Shaping a minibinder against a YrrS family protein

The target is a YrrS family protein from the Bacillaceae, and the sequence used here may represent a single domain of it. Its binding site consists of a beta strand together with neighbouring loops and part of a helix.

Target sequence: MTKNWSVVPTQQENHTIITFEKGTLDWEEMTTAVAKGTGLANSDMILWWAEGQGTDRAIATVTNKAQTENYRVYVSWVDGAGYKPVKVEVLYENDQKNR

Starting minibinder, 86 residues: QYPDYKPEPGSAFIEFTDKDGKTYRVDFKAYFPKDDPSAVVFEAEDGTVLRFSQVYEYAKNKIKEENGAEFDDDYSFKFGIAFPPQ

Predicted starting complex, target first:
């Protein structure tokens, strides 16, 4: 599924690489974009796997807390603007659960 | 071995692909602090403990040392990390 999601406006002055560090501003903005792609509230989302594709693209595998919904979310950093979901796949199962 | 961290580490890796399409991978254990998620550390196979800011350069140096490969301007990379069970 692809939609025209809006960007999550960034609070960062500079962005050179996705850091994958929980608790950082970059992490909060990236995961907010992931949640936007799924329609889940940030508080209802569990992140199971994250992968960077170069400096500006990431793929996340997430579920809701009940683990009844599984998603693969593709996000891109839009220079000067912030993270944006670009593709969301609904998965039959969480293929990252035992990784 | 790390009492201020969750006992179950996650796994992580970084993978470089050179201009000829050959890949080189370095694996890490990722230890997550019990109370401070921003303090994750990465343990390499040789026991070196790194912060995320050091992982990229550590891996490039390790690959150069073991394989003679260097990654200047014509390479791509992936970084992946699995999170421990909640």
């Amino acid at each position: 599924m692809t939609k025209n999601w809006s960007v999550v406006p960034t609070q960062q002055e500079n962005h050179t690489i996705i850091t994958f560090e929980k608790g950082t501003l970059d992490w909060e903005e990236m995961t907010t974009a992931v949640a936007k792609g799924t329609g889940l509230a940030n508080s209802d989302m569990i992140l199971w796997w994250a992968e960077g594709q170069g400096t500006d693209r990431a793929i996340a595998t997430v579920t809701n807390k009940a683990q009844t919904e599984n998603y693969r979310v593709y996000v891109s950093w839009v220079d000067g603007a912030g993270y944006k979901p670009v593709k969301v796949e609904v998965l039959y199962e969480n293929d990252q659960k035992n990784r | 071995q790390y009492p201020d961290y969750k006992p179950e580490p996650g796994s992580a890796f970084i993978e470089f692909t050179d201009k000829d399409g050959k890949t080189y991978r370095v694996d890490f254990k990722a230890y997550f602090p019990k109370d401070d998620p921003s303090a994750v550390v990465f343990e390499a196979e040789d026991g070196t403990v790194l912060r995320f800011s050091q992982v990229y350069e550590y891996a490039k140096n390790k690959i150069k040392e073991e394989n003679g490969a260097e990654f200047d301007d014509d390479y791509s990379f992936k970084f992946g990390i699995a999170f421990p069970p909640q």

The target strand runs from L47 to Q53 and includes the aromatic W48 and W49 and the acidic E51, with G54 just beyond. Nearby lie the target's loop from I17 to K22, its helical W27, and its basic K97 and R99. All structures and binding changes described here are computational predictions rather than experimental observations. The starting binder, which has no reliable placement on the target, is the first working design, and each new design is compared with the working design of the moment.

If the binder undergoes A82V/F83M, its complex with the target is predicted to form less readily. Both mutations lie in the binder's fifth strand, one adding a branched side chain and the other trading a ring for a flexible chain. Neither version docks reliably, so contacts cannot explain the loss.

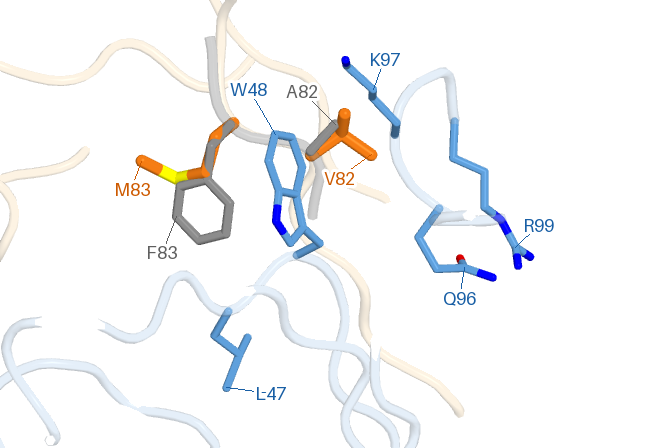
A82V/F83M near target L47, W48, K97 and R99, with the old binder overlaid on the new pose, old side chains in gray, new ones in orange and target residues in blue. Here and below, any dashes link polar atoms that lie close in one sampled model; the text goes by what most predictions agree on, which may be fewer bonds.

For F77M/F83L, the computed verdict is a loss. Aromatic rings are removed from the fifth strand and the loop before it, and the binder's position remains uncertain.

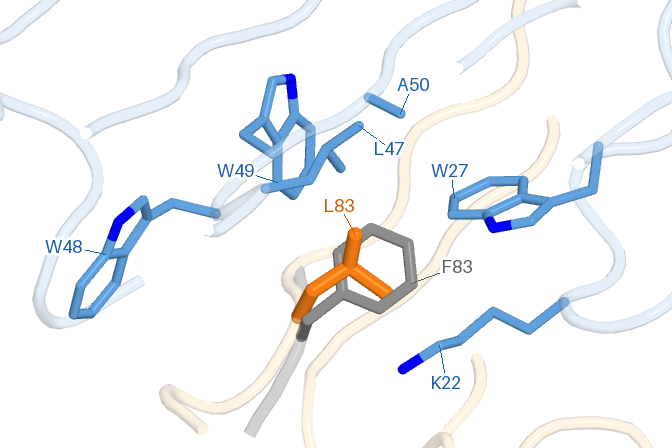
F83L beside target K22, W27 and L47 to A50.

Should the binder carry I81F/F83R, its affinity is expected to fall. The fifth strand gains a ring at one position and exchanges a ring for a positive charge at another, with no dependable interface to interpret.

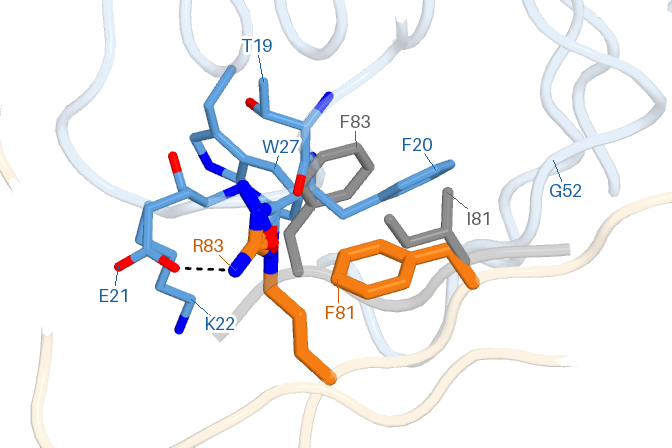
I81F/F83R near target T19 to K22, W27 and G52, with the old binder overlaid on the new pose.

In the model, G80E/A82L seems to hurt binding. Two small residues of the same strand become an acid and a larger hydrophobe, and the docking stays unresolved.

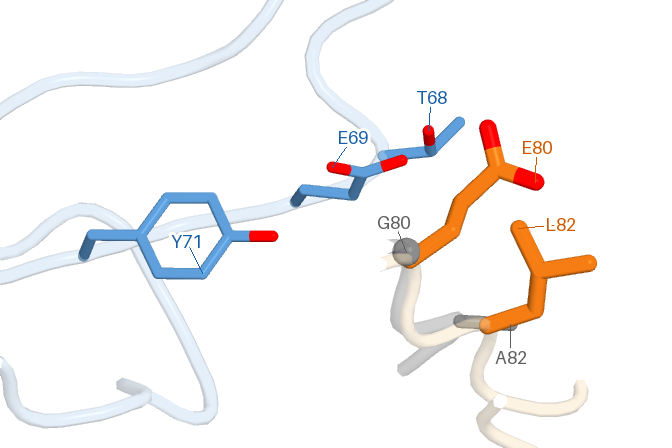
G80E/A82L near target T68, E69 and Y71, with the old binder overlaid on the new pose.

With F79L/I81L, the complex is predicted to form less readily. Both strand positions stay hydrophobic while changing shape, but again no trustworthy contacts supply a reason.

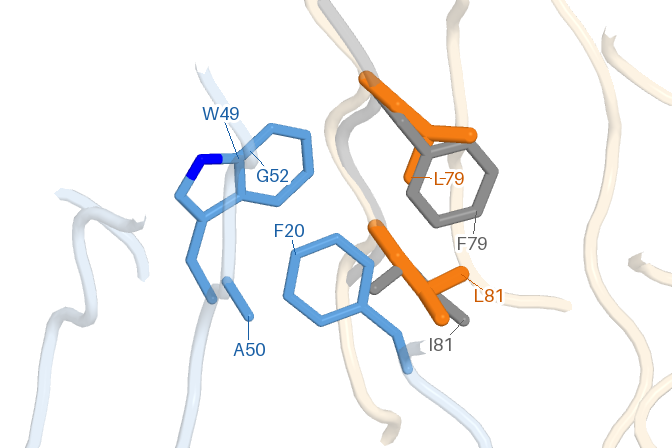
F79L/I81L beside target F20, W49, A50 and G52.

The predicted verdict on G80W/F83W is a loss. Tryptophans offer the strand much more surface to bury, yet the binder still finds no definite seat. The starting sequence remains the working design.

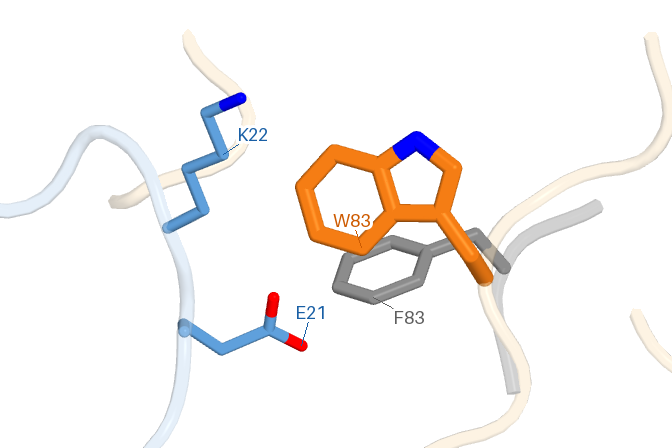
F83W near target E21 and K22, with the old binder overlaid on the new pose.

Should the binder carry K6Y/G10K/F52N/S76N, its predicted affinity rises greatly. A well-defined complex now appears. N52, in the binder's first helix, hydrogen bonds to target T19, including its backbone, and rests against target E21. An amide can both donate and accept hydrogen bonds, so it plausibly suits this loop better than phenylalanine does. Binder K10, in the first strand, only grazes target K97 and R99, while the loop residues Y6 and N76 make no lasting contact. N52 is the most visible contributor, but its effect is not isolated. All four mutations enter the working design.

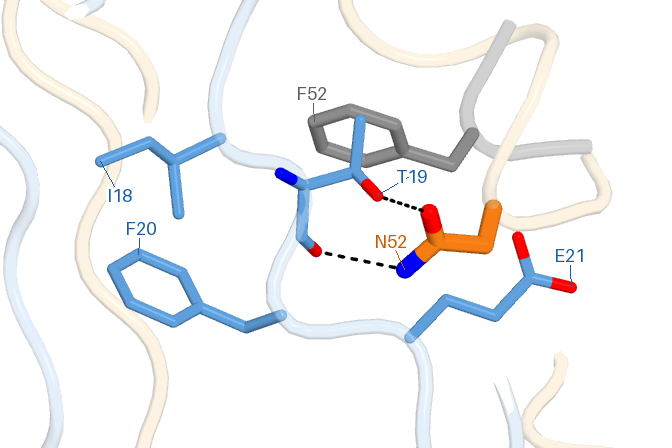
F52N beside target I18, T19, F20 and E21.

Modelling suggests that Y56L/I81K/A82L/Q86H hurts binding severely. In the working design, helical Y56 lies against target I17, and I81 against target F20 while sharing a backbone hydrogen bond with target A50. Binder A82 meets target W49 and R99, and the terminal Q86 merely brushes the target. After mutation, the defined complex is gone. A charge beside F20 and extra bulk beside W49 are both plausible causes.

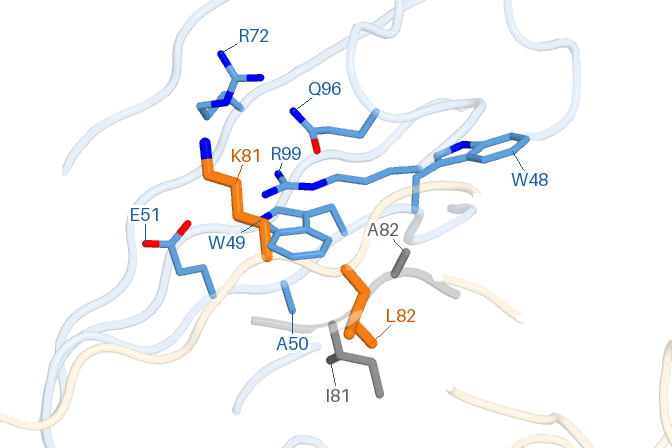
I81K/A82L near target W48 to E51 and R99, with the variant overlaid on the earlier design's pose.

If the binder undergoes K78Y/A82M, the complex is predicted to form far less readily. K78, in the fifth strand, makes a salt bridge with target E51 and touches target Q53. Tyrosine cannot supply that charge, and methionine may crowd the space alanine occupies beside target W49 and R99. The mutant no longer docks reliably.

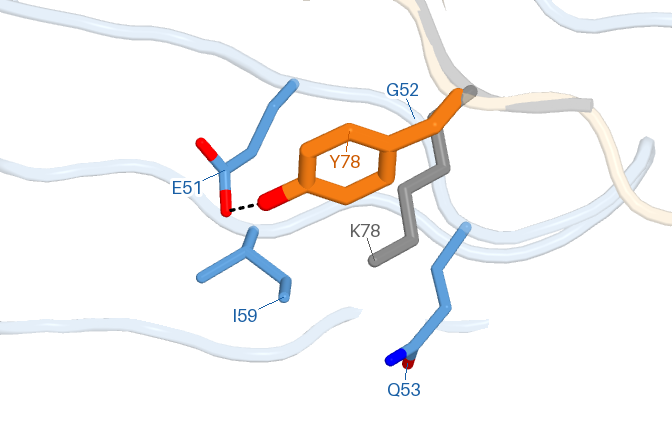
K78Y beside target E51, G52, Q53 and I59.

For F13L/N52Y, the model returns a loss. In the binder's first strand, leucine keeps the contact F13 makes with target W49. Y52 still lies against target T19 and E21 but gives up the asparagine's hydrogen bonds, which suggests that filling this space is not enough. Elsewhere, binder F77 parts from target G54, and binder S38 from target K22.

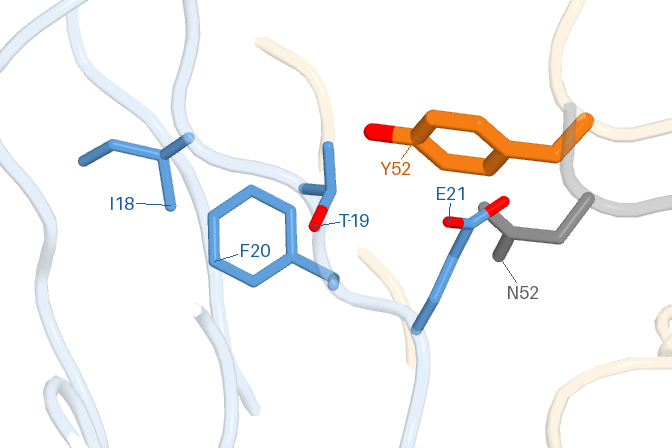
N52Y beside target I18, T19, F20 and E21.

Should the binder carry F13L/P85L, its affinity is expected to fall sharply. P85, in the binder's tail, sits against target W48, and the mutant has no settled placement. Because the previous design stays docked with F13L, suspicion falls on P85L or on the combination. Proline both stiffens a chain and stacks well on aromatic rings.

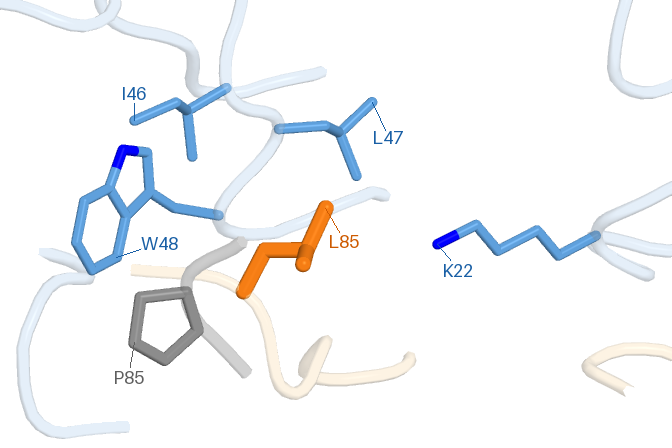
P85L beside target K22, I46, L47 and W48.

In the prediction, Y56M/F77Y/F83I/P85T appears to hurt binding badly. Binder Y56 and F77 both touch target I17, and neither replacement does. F83 nestles among target K22, W27, L47, W49 and A50, whereas isoleucine picks up W48 but no longer reaches W49 or A50. T85 keeps target W48 and adds I46. The backbone bonds at binder positions 77 and 83 survive, and new hydrogen bonds form to target E21 and K22 as one to T19 is lost. These polar gains apparently cannot repay the lost packing.

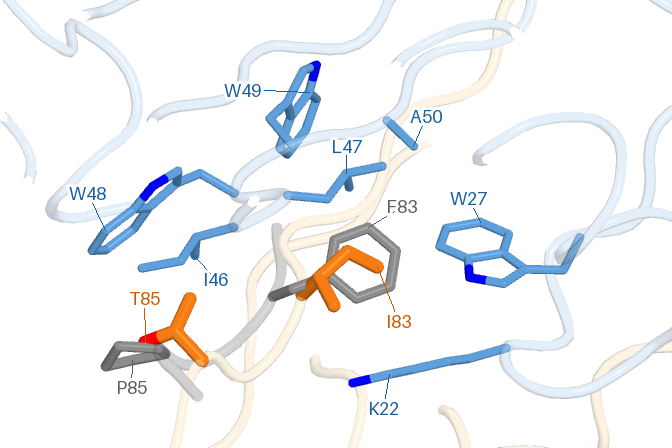
F83I/P85T beside target K22, W27 and I46 to A50.

With F13L/A82S, the complex is expected to form less readily. Both positions still touch target W49, and serine adds a hydrogen bond to the backbone of target W48. However, target R99 loses contact with binder positions 82 and 11. Releasing that arginine may cost more than the new bond earns, although F13L could also contribute.

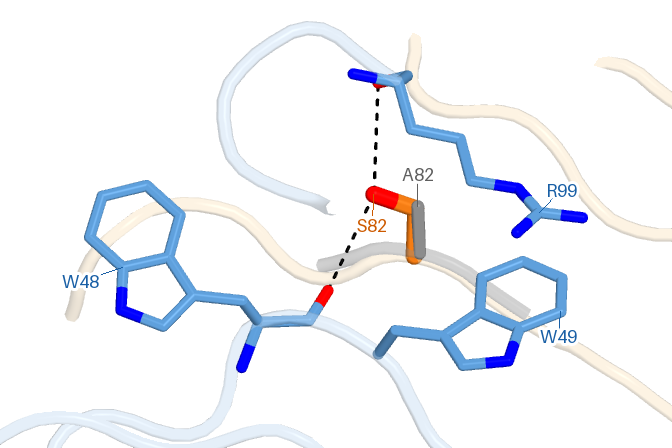
A82S beside target W48, W49 and R99.

The computed verdict on A82G/F83V is a large loss. Glycine removes the methyl group facing target W49 and R99, and valine is much shorter than the ring that reaches target W27 and L47. The docking becomes uncertain, probably because the strand buries less surface and is more flexible.

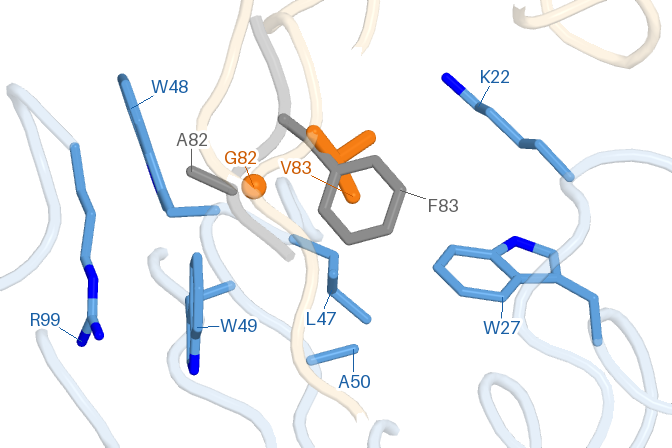
A82G/F83V beside target K22, W27, L47 to A50 and R99.

Should the binder carry D73Y/K78Y, its modelled affinity falls. Loop position 73 has no stable target contact before or after. Y78 replaces the salt bridge to target E51 with a hydrogen bond and lies along target E51 to Q53, while binder N52 loses its bond to the backbone of target T19. The binder stays docked with K78Y here, which suggests that A82M contributes to the heavier loss of K78Y/A82M.

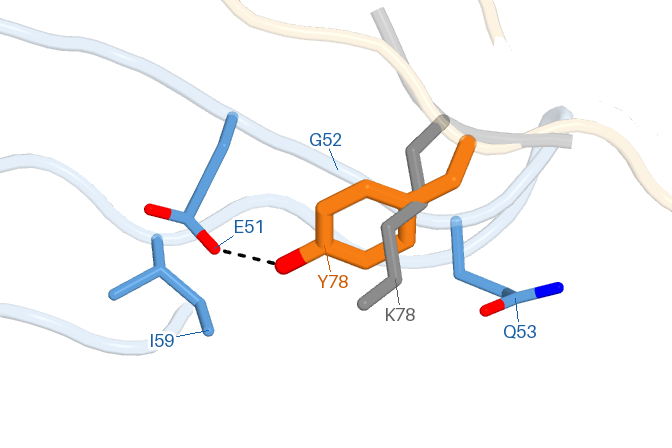
K78Y with target E51, G52, Q53 and I59.

In the model, A39G/F77P seems to help binding. Loop position 39 has no persistent target contact in either form. At position 77, proline gives up the packing against target I17 and the backbone bond to target G54, and only skims G52 to G54. The salt bridge from binder K78 also lapses. In exchange, binder N76 hydrogen bonds to target Q53 and G54, and binder Y56 to the backbone of target I18. Proline may hold the loop in a shape that presents N76, though glycine's share is unknown. Both mutations join the working design.

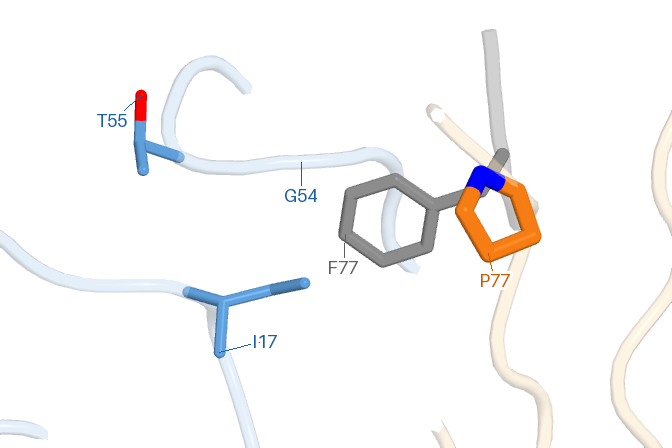
F77P beside target I17, G54 and T55.

If the binder undergoes F32Y/D74N, the complex is predicted to form more readily. Neither loop position engages the target steadily before or after, and binder K78 shifts its packing from target Q53 to E51. The contacts do not clearly explain the gain. Both mutations are carried forward.

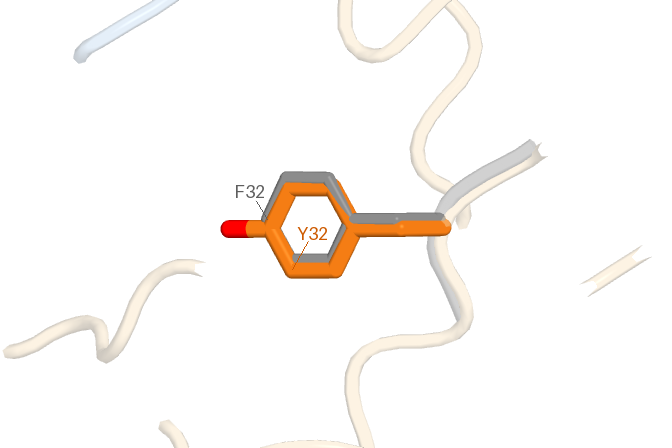
F32Y, with no target residue close enough to be drawn.

For G80L/A82L, the predicted verdict is a large loss. Binder G80 lightly touches target W49 to E51, and A82 fits against target W49 and R99. With leucines at both positions the binder has no reliable placement, perhaps because their bulk keeps the binder and target strands from pairing.

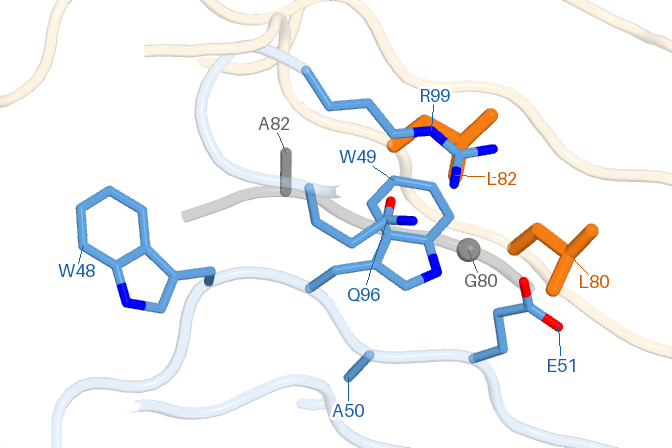
G80L/A82L near target W48 to E51 and R99, with the variant overlaid on the earlier design's pose.

The best design overall therefore carries K6Y/G10K/F32Y/A39G/F52N/D74N/S76N/F77P. It is predicted to bind far better than the starting binder, through a confidently modelled interface.

Final sequence: QYPDYYPEPKSAFIEFTDKDGKTYRVDFKAYYPKDDPSGVVFEAEDGTVLRNSQVYEYAKNKIKEENGAEFDDNYNPKFGIAFPPQ

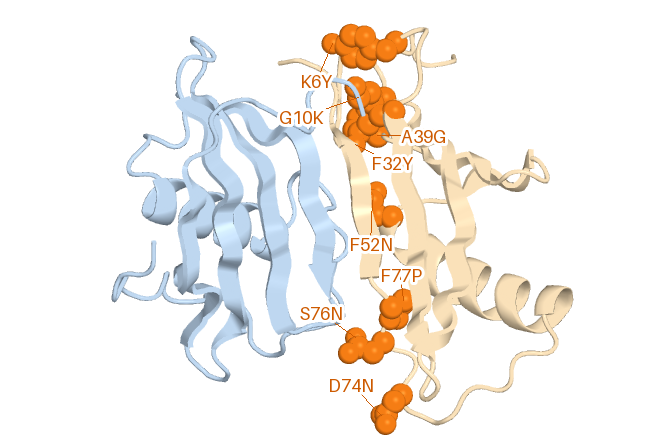
The whole final complex, with the target in pale blue, the binder in pale orange and side chains that differ from the start as orange spheres.

The predictions favor a binder that pairs a strand with the target's strand, with backbone bonds from binder positions 77, 79, 81 and 83 to target G54, G52, A50 and W48. The bond at 77 is present again in the final model, as is the salt bridge from binder K78 to target E51. Hydrophobic side chains support this pairing: F79 and I81 against target F20, F83 against target W27 and L47 to A50, and F13 and the small A82 against target W49. Around them, the favored pattern is hydrogen bonding to the target's backbone, from N52 to T19 and F20, Y56 to I18, N76 to G54 and S11 to R99. Y56 also covers target I17, and proline appears to suit binder positions 77 and 85.

Because every design changes several residues, the cautions are inferences. The predictions disfavor bulk at binder positions 80 and 82, glycine or serine at 82, a charge at 81, tyrosine at 52 or 78, and giving up the phenylalanine at 13 or 83. They favor keeping the side chains of the pairing strand intact while adjusting the helix and loops around it.